The binder covers a two-part surface on a glutaredoxin domain-containing protein from Streptomyces: a patch of neighbouring helices, and a stretch of the C-terminal tail rich in proline, arginine and tryptophan. The binder is an antibody Fv, and residues are numbered sequentially along each chain shown. All structures and outcomes here are computed, so real binding may differ.

Target sequence: MPAPVRPDPAKVQMYWRPGCPYCAMLRRQLRRTGLSYEPVDIWKDQSGAAYVRSVNNGNETVPTVAVAGHPLTNPSARQVLEAVQRHAPHLLPETAPADAARRWRPRWPWRRTR

Starting design: VH: QVQLQESGPGLVKPSETLSLTCTVSGGSIDEDDYYWGWIRQPPGKGLEWIGSILAIGFALYNPSLKSRVTISVDTSKNQFSLKMNSMTAADTAVYYCARPYSLEDEETGRLIYYGLGYWGQGTLVTVSS VL: QSALTQPPSVSGAPGQRVAISCTGSSANIGAGYSVHWYQQLPRTAPKLLIYGNSNRPSGVPDRFSGSQSGTSASLVITGLQPEDEADYFCQSRDGAIAGWVFGTGTKVTVL

A model of the two together, with the target as the first chain:
Amino acid sequence: MPAPVRPDPAKVQMYWRPGCPYCAMLRRQLRRTGLSYEPVDIWKDQSGAAYVRSVNNGNETVPTVAVAGHPLTNPSARQVLEAVQRHAPHLLPETAPADAARRWRPRWPWRRTR
Amino acid sequence: QVQLQESGPGLVKPSETLSLTCTVSGGSIDEDDYYWGWIRQPPGKGLEWIGSILAIGFALYNPSLKSRVTISVDTSKNQFSLKMNSMTAADTAVYYCARPYSLEDEETGRLIYYGLGYWGQGTLVTVSS
Amino acid sequence: QSALTQPPSVSGAPGQRVAISCTGSSANIGAGYSVHWYQQLPRTAPKLLIYGNSNRPSGVPDRFSGSQSGTSASLVITGLQPEDEADYFCQSRDGAIAGWVFGTGTKVTVL
């Protein structure tokens, strides 16, 4: 069995799996905050799954978020951002680089009617 | 189109608490994708960021003001608010609410926040004994 | 420090070129955060003039241009018009304060 991966202290890493509804909700909320994070699919990454077990009393509870190495089990997006502010404030969301405009569109208003 | 309007008292006594509200129309704060900001400008001087808030309740504050500022959001009223304690004459300023312009990546759906594209008209707050 | 440095004032005759500098640090512009510019006419709210270092929103004339290099940015106005007389502010984000930072402001006078 692979050893648990050590989360990168310079990153926000979100441990998730396919078909997890809480993972999908958190991922959507975090994407919209502008926070950059690395998703880790624990069904494909055995060392990632081992890490999640190591911080959740042996359970593969997802979503689990590592904020600069500090674990959060099933956090809200607010709790993730509060942890970023506390432990890695340089990772708080920022304005995109100027050269990113080519594939960009104004935010869709119809999203509210789905 | 999104419009923002500040409301609150124009006159505050020294040591009292300022309470301002920004009412949003033509859009919805509960989209939770925007940093709704408060900025102030003392007469004849520059702009100072006070703080910003997401609809989920996460707030960022200017460190120089953080100890006496609270920003909150009420998505049911489509409003966000500023409270600033211990007001002094140095806090006399025009107070603005504002929101970034944003774009969405076609492939990933990730948002990018660009400069403050939407501003209220501003409200003058005078601190006078 | 929570401010980007701009000259207090610049002036030019109609038709001339003026440039406004915005000097930051490794914590803001030098860290790769974009620079935005605002025009503020007397007794009005600021208006977004340039975003993402060099992009003009719809309705902003092409005589306004922006650029960024190193820890600094510049706004250039060519073909200066009487209606360009206003205050101009740069703005970026700052990683050390984890928030927004504005420039000190520049008054443009049209002679």

At the start, heavy-chain Leu54, Ile56 and Phe58 lie against the helices, and heavy-chain Asp33 forms a salt bridge with target Arg32. The third heavy-chain binding loop, CDR-H3, reaches the tail around target Trp104 and Arg105, while the light chain meets target Pro93, Glu94 and Ala96. Each trial modifies the baseline, the best design so far.

## Trial 1: Heavy-chain positions 58 and 107

Swap in heavy-chain Phe58→Leu and Glu107→Arg, and the antibody is predicted to end up a much weaker binder. The variant cannot be placed on the target with confidence, so its contacts are unknown.

In the baseline, Phe58 rests on target Leu81, Glu82, Gln85 and Leu92, while Glu107 has no consistent partner. Leucine may cover that patch less well than a broad ring, and arginine may be repelled by the positive tail. Either could be responsible, and neither is kept.

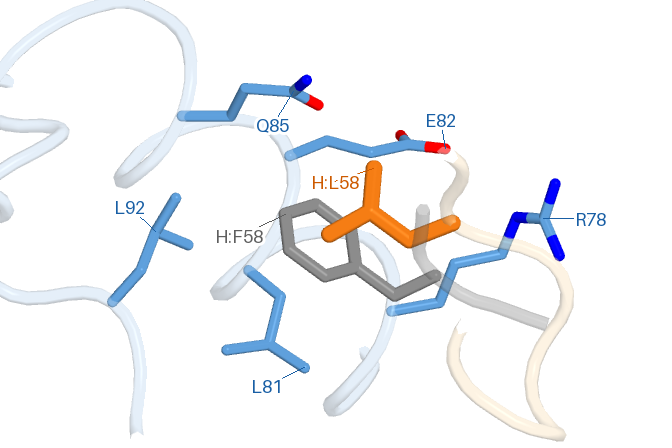
Heavy-chain Phe58→Leu near target Leu81, Glu82, Gln85 and Leu92, with the old side chain gray, the new one orange and target residues blue. These views use one predicted model apiece and draw its polar contacts as dashes; the text counts only contacts that most of the models share.

## Trial 2: Heavy-chain position 104

Once heavy-chain Glu104→Leu is considered, binding is expected to stay about level with the baseline. The glutamate only grazes target Trp104, Arg105 and Arg107, and the leucine grazes just the tryptophan. The antibody shifts, and heavy-chain Tyr114 meets target Pro106. Such a loosely engaged side chain probably has little to lose at this stage. Glu104 stays.

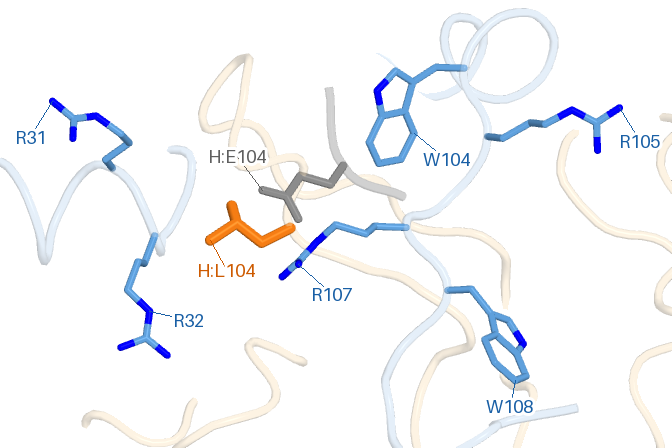
Heavy-chain Glu104→Leu beside target Trp104, Arg105 and Arg107.

## Trial 3: Heavy-chain position 33

Against the baseline, heavy-chain Asp33→Ser likely ties on predicted binding. Serine gives up the salt bridge to target Arg32, but still touches that residue and hydrogen-bonds to its backbone. Heavy-chain Ile56 also loses contact with target Arg78. Exposed salt bridges often contribute little because water competes for both charges, which may explain the even trade. Asp33 is retained.

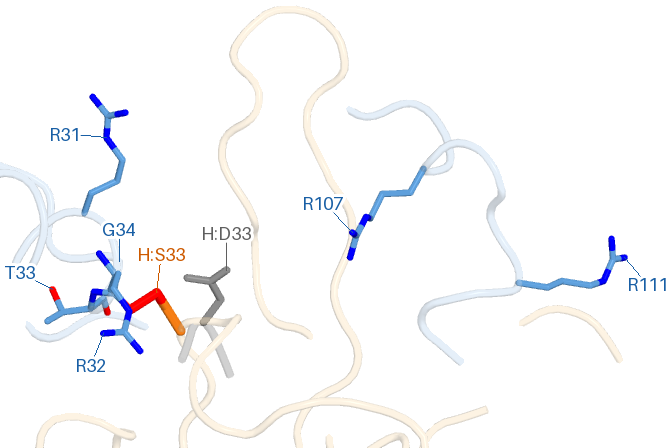
Heavy-chain Asp33→Ser near target Arg31, Arg32 and Thr33.

## Trial 4: Light-chain position 33

With light-chain Tyr33→Leu in place, the target is predicted to be engaged better than by the baseline. Tyrosine leans on target Glu94, whereas leucine lies along Thr95, Ala96 and Pro97, a largely nonpolar stretch that suits an aliphatic side chain.

The pose changes too. Heavy-chain Ser102 pairs backbone to backbone with target Arg107, heavy-chain Leu103 contacts target Arg105, and heavy-chain Arg110 hydrogen-bonds to the backbone of target Gly34. The benefit may come as much from this reseating as from the leucine's own contacts. The variant becomes the baseline.

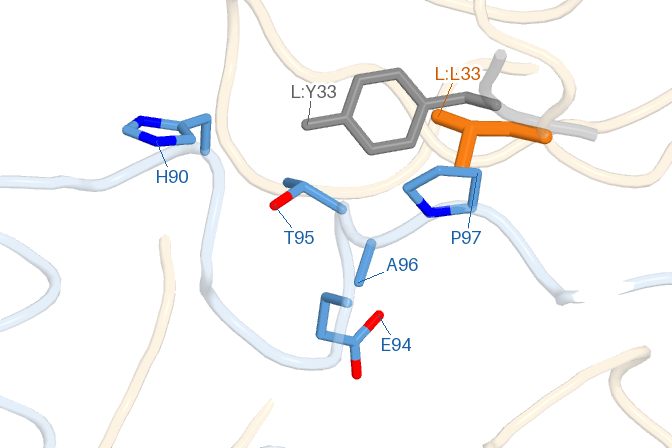
Light-chain Tyr33→Leu alongside target Glu94, Thr95, Ala96 and Pro97.

## Trial 5: Heavy-chain position 103 and light-chain position 34

Swap in heavy-chain Leu103→Phe and light-chain Ser34→Gly, and predicted binding ends up much like the baseline's. Phenylalanine keeps leucine's contacts with target Trp104 and Pro106 but drops Arg105. Glycine loses serine's faint touch on target Ala98, which heavy-chain Tyr114 now contacts. Both changes may be minor, or their effects may cancel. Neither is carried forward.

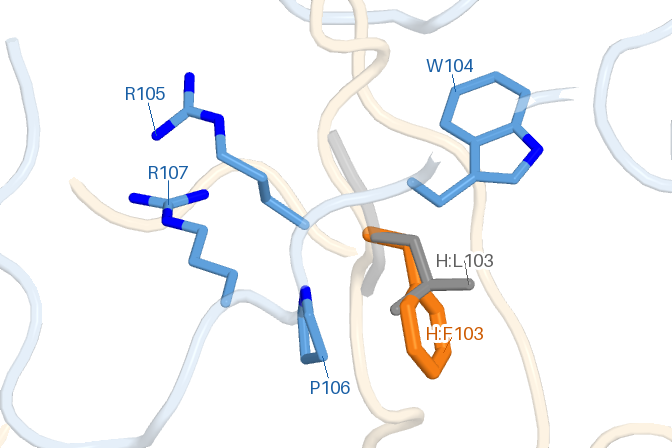
Heavy-chain Leu103→Phe next to target Trp104, Arg105 and Pro106.

## Trial 6: Heavy-chain position 111

With heavy-chain Leu111→Arg, binding is expected to increase relative to the baseline. Leucine contacts target Arg107. Arginine keeps that contact, extends to target Arg32 and makes a backbone-to-backbone hydrogen bond with target Arg31. Heavy-chain Tyr35 settles onto target Thr33, while heavy-chain Asp33 lets go of target Arg32.

Charge alone would argue against this substitution, which puts an arginine near two others. However, arginines can stack through their flat guanidinium groups, and the closer fit along the helix may outweigh the repulsion. Arg111 joins the baseline.

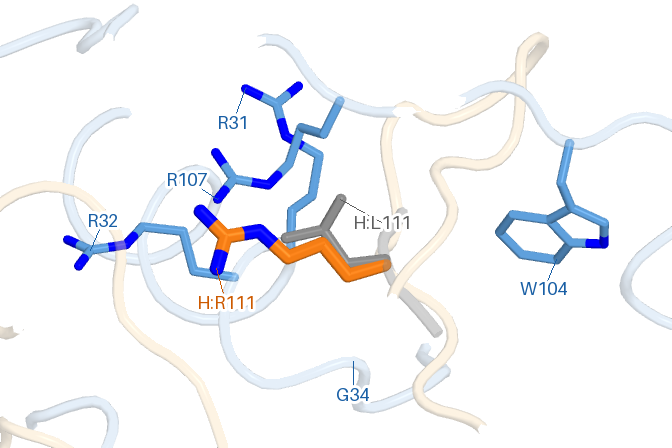
Heavy-chain Leu111→Arg among target Arg31, Arg32 and Arg107.

## Trial 7: Heavy-chain position 112

Against the baseline, heavy-chain Ile112→Arg likely loses heavily on predicted binding. Isoleucine rests on target Trp104, but arginine leaves it and sits near the like charge of target Arg103.

As the antibody moves, heavy-chain Tyr35 separates from target Thr33, and heavy-chain Leu60 from target Glu94. Heavy-chain Asp30 and Asp33 form salt bridges with target Arg32, apparently without making up the loss. In this pose the arginine seems to bring repulsion with no compensating partner. The baseline stands.

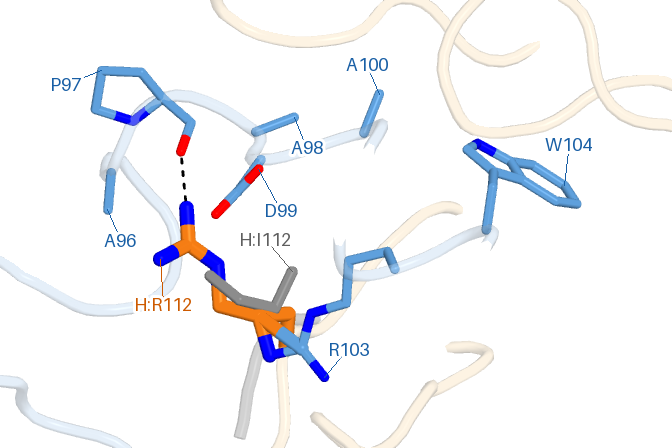
Heavy-chain Ile112→Arg near target Arg103 and Trp104.

## Trial 8: Heavy-chain positions 30 and 112

With heavy-chain Asp30→Ser and Ile112→Arg together, the target is predicted to be engaged better than by the baseline. Ser30 only brushes target Arg32, where Asp30 made a hydrogen bond through its backbone. In the shifted pose, Arg112 trades isoleucine's contact with target Trp104 for a salt bridge to target Asp99, though target Arg102 is close. Light-chain Arg93 gains a salt bridge with target Glu94.

Only Ser30 distinguishes this variant from the previous one, so it changes how Arg112 is accommodated. Perhaps removing the aspartate stops target Arg32 from drawing the antibody into a poorer pose. Ser30 is not tested alone, and the pair enters the baseline together.

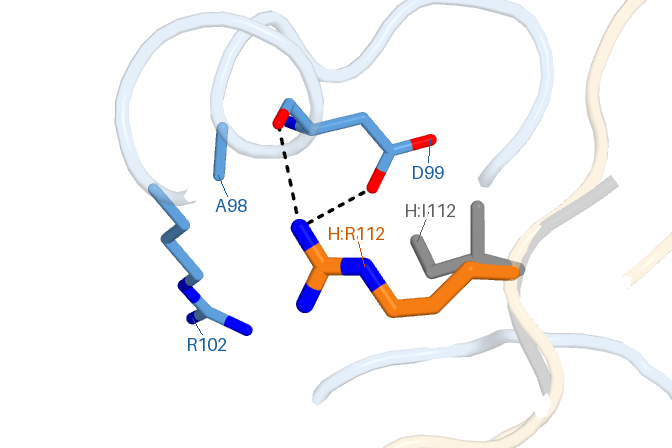
Heavy-chain Ile112→Arg near target Ala98, Asp99 and Arg102, with the old binder laid onto the new pose.

## Trial 9: Heavy-chain position 54

Swap in heavy-chain Leu54→Gln, and the antibody is predicted to become a far weaker binder. Glutamine preserves leucine's contact with target Thr33 and even adds a hydrogen bond to its backbone. But the pose moves, pulling heavy-chain Tyr35 off target Thr33 and heavy-chain Arg110 off target Gly34, while CDR-H3 gains contacts with target Trp104, Arg105 and Pro106.

A polar amide must shed water to sit here, and it may support the neighbouring contacts less well than a nonpolar group does. Leu54 stays.

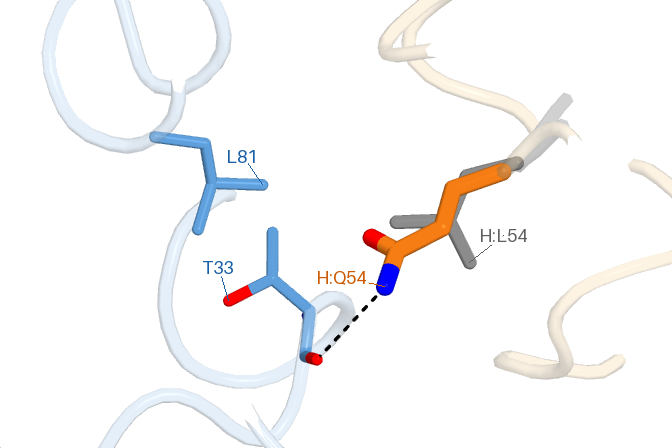
Heavy-chain Leu54→Gln near target Thr33 and Leu81, with the old binder laid onto the new pose.

## Trial 10: Heavy-chain position 109

Once heavy-chain Gly109→Val is introduced, binding is expected to fall sharply relative to the baseline. Valine presses on target Arg31, which glycine hardly reaches. The antibody shifts: heavy-chain Ser30 and Asp33 engage target Arg32, heavy-chain Glu31 loses its hydrogen bond to that residue, and heavy-chain Tyr35 again leaves target Thr33.

Glycine allows backbone angles that branched valine resists, so the loop may need its flexibility or its small size. Gly109 is retained.

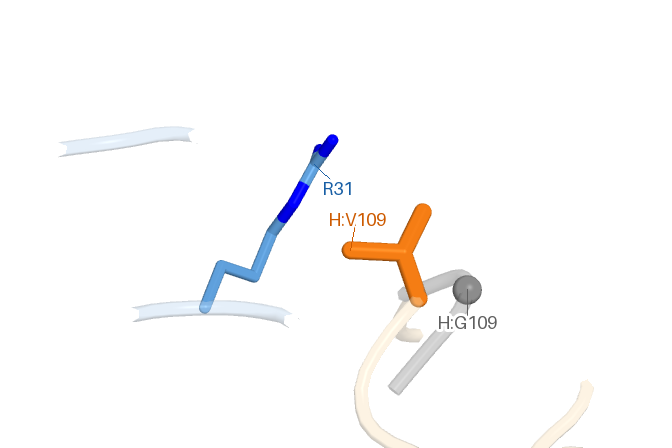
Heavy-chain Gly109→Val beside target Arg31.

## Trial 11: Heavy-chain position 113

Against the baseline, heavy-chain Tyr113→His likely loses by a wide margin on predicted binding. Tyrosine hydrogen-bonds to the backbone of target Arg32, while histidine merely skims target Thr95. In the altered pose, heavy-chain Tyr35 loses target Thr33 and heavy-chain Leu60 loses target Glu94. Histidine is probably too short to stand in for the tyrosine hydroxyl, which may help hold this part of the interface in register. Tyr113 stays.

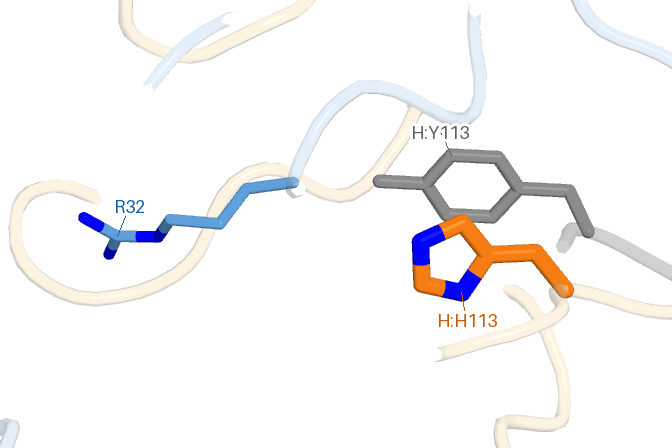
Heavy-chain Tyr113→His near target Arg32, with the old binder laid onto the new pose.

## Trial 12: Heavy-chain position 103

With heavy-chain Leu103→Ile in place, the target is predicted to be engaged far worse than by the baseline. Leu103 no longer has a stable target contact by this stage, and isoleucine has none either, so direct contacts do not explain the result.

The pose shifts, however. Heavy-chain Tyr35 moves its packing from target Thr33 to Pro93, heavy-chain Arg110 releases target Gly34, and heavy-chain Ser30 gains a hydrogen bond to target Arg32. Isoleucine branches next to the backbone, unlike leucine or phenylalanine, and may reshape the loop. It is not kept.

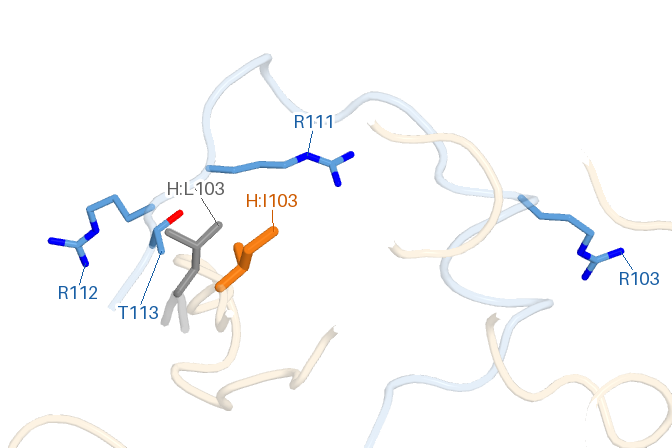
Heavy-chain Leu103→Ile, shown with target Arg103, Arg111, Arg112 and Thr113.

## Trial 13: Heavy-chain positions 30 and 35

Swap in heavy-chain Ser30→Asp and Tyr35→Lys, and the predicted result is a weaker binder. Position 30 stays in marginal contact with target Arg32. Lys35 abandons tyrosine's packing and backbone hydrogen bond at target Thr33 for a salt bridge with target Glu94. Light-chain Arg93 loses its own bridge to that glutamate, while heavy-chain Glu106 gains one with target Arg105 in the shifted pose.

Lysine thus seems to take over an existing partner at the cost of a useful contact. Yet Asp30 also accompanies Arg112 in trial 7, so either substitution could contribute. The baseline is unchanged.

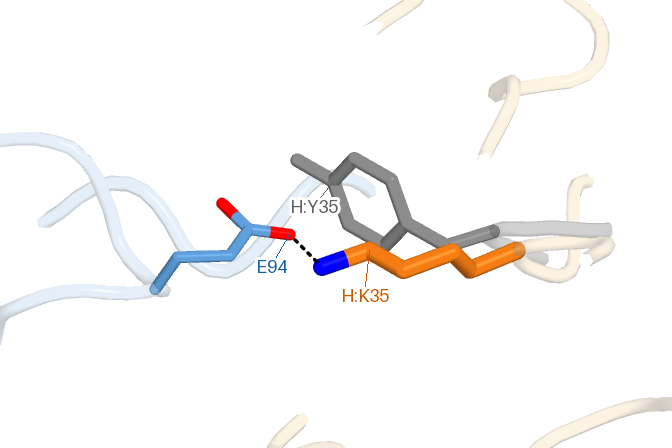
Heavy-chain Tyr35→Lys near target Glu94, with the old binder laid onto the new pose.

## Trial 14: Heavy-chain positions 101 and 103

Once heavy-chain Tyr101→Leu and Leu103→Glu are combined, binding is expected to rise above the baseline. Neither old side chain holds the target steadily. Now Leu101 lies against target Trp108 and Trp110, and Glu103 runs along target Trp104, Arg105, Pro106 and Trp108. In the new pose, target Arg107 forms a salt bridge with heavy-chain Asp32 and hydrogen bonds with heavy-chain Tyr34 and Ser102, although heavy-chain Glu31 releases target Arg32.

Leucine suits the tryptophan rings, and glutamate plausibly suits the positive tail even without a salt bridge of its own. Their separate contributions are unknown, and both are carried forward.

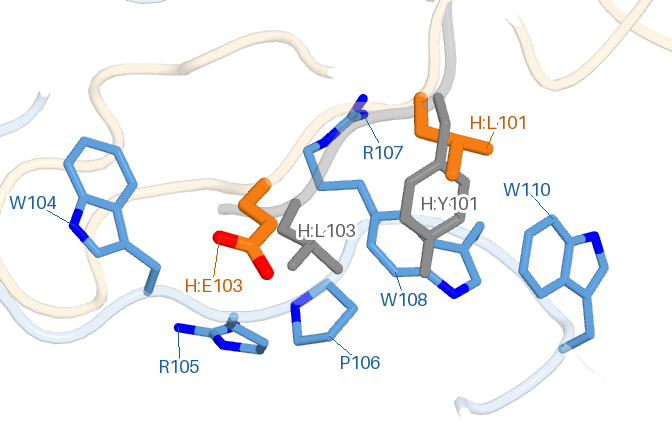
Heavy-chain Tyr101→Leu and Leu103→Glu along target Trp104 to Trp108 and Trp110, with the old binder laid onto the new pose.

## Trial 15: Heavy-chain position 111 and light-chain position 33

Against the baseline, heavy-chain Arg111→Leu with light-chain Leu33→Tyr likely loses badly on predicted binding. Locally, these reversions look harmless. Leu111 keeps the backbone bond to target Arg31 and the packing on target Arg32 and Arg107, without the charge repulsion. Tyr33 keeps target Thr95 and Pro97 and adds hydrogen bonds to the backbone of Thr95 and Ala96.

The losses lie elsewhere: heavy-chain Asp32 and Tyr34 release target Arg107, and heavy-chain Tyr35 stops packing on target Thr33, though heavy-chain Asp33 regains target Arg32. This suggests that Arg111, Leu33 or both act partly by positioning other residues. Both remain.

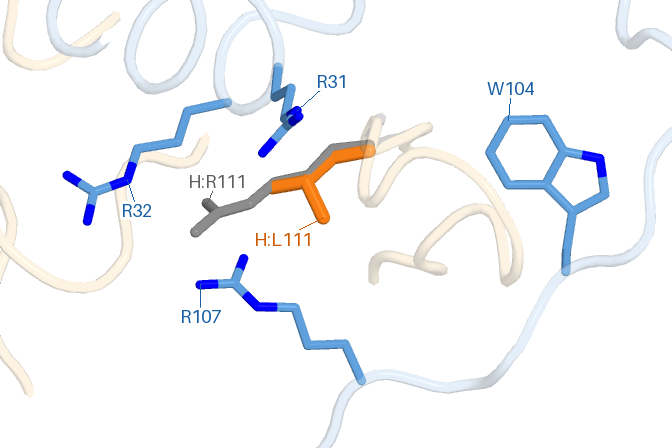
Heavy-chain Arg111→Leu among target Arg31, Arg32 and Arg107.

## The final design

The best design is the one from trial 14. It carries light-chain Tyr33→Leu and heavy-chain Asp30→Ser, Tyr101→Leu, Leu103→Glu, Leu111→Arg and Ile112→Arg. It is predicted to bind far better than the starting antibody, with a confidently modelled interface.

Final design: VH: QVQLQESGPGLVKPSETLSLTCTVSGGSISEDDYYWGWIRQPPGKGLEWIGSILAIGFALYNPSLKSRVTISVDTSKNQFSLKMNSMTAADTAVYYCARPLSEEDEETGRRRYYGLGYWGQGTLVTVSS VL: QSALTQPPSVSGAPGQRVAISCTGSSANIGAGLSVHWYQQLPRTAPKLLIYGNSNRPSGVPDRFSGSQSGTSASLVITGLQPEDEADYFCQSRDGAIAGWVFGTGTKVTVL

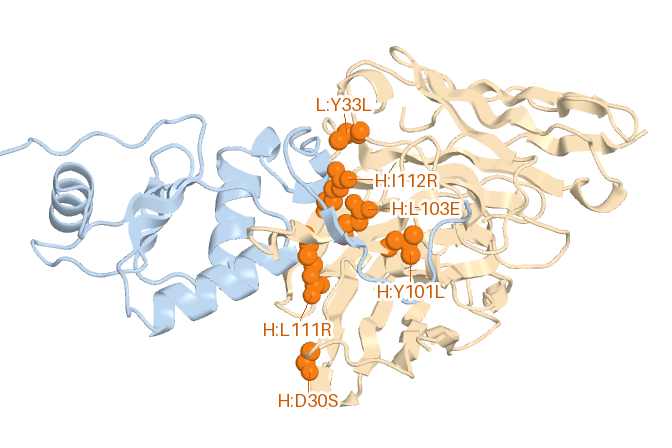
The final complex, with the target pale blue, the binder pale orange and side chains that differ from the start shown as orange spheres.

## What this target wants from a binder

On the helices, the predictions favor nonpolar and aromatic cover: heavy-chain Leu54 on target Thr33, Ile56 on target Ala77 and Arg78, and Phe58 on the patch around target Leu81 and Leu92. They also favor tyrosines at heavy-chain 35 and 113, which reach the backbone of target Thr33 and Arg32. Loss of the Tyr35 contact recurs in variants predicted to be weaker.

Along the tail, they favor acidic residues for the arginines and nonpolar ones for the tryptophans and proline. Heavy-chain Asp32 and the acidic run from Glu104 to Glu107 pair with target Arg102, Arg103, Arg105 and Arg107. Heavy-chain Leu101 and Glu103, introduced together, cover the tryptophans. Light-chain Leu33 lies on target Thr95 and Pro97, and light-chain Arg93 pairs with target Glu94.

Positive charge is favored only in context. Heavy-chain Arg111 fits against the target's arginines, while heavy-chain Arg112 is favored only alongside Ser30 and ends up on target Ala98 and Trp104, without its earlier salt bridge.

The predictions argue against glutamine at heavy-chain 54, histidine at 113, and branching next to the backbone at 103 or 109. The paired changes involving heavy-chain Phe58 and Tyr35 also call for caution. Above all, they favor keeping the helices and tail engaged together, since a new local contact often comes with larger losses elsewhere.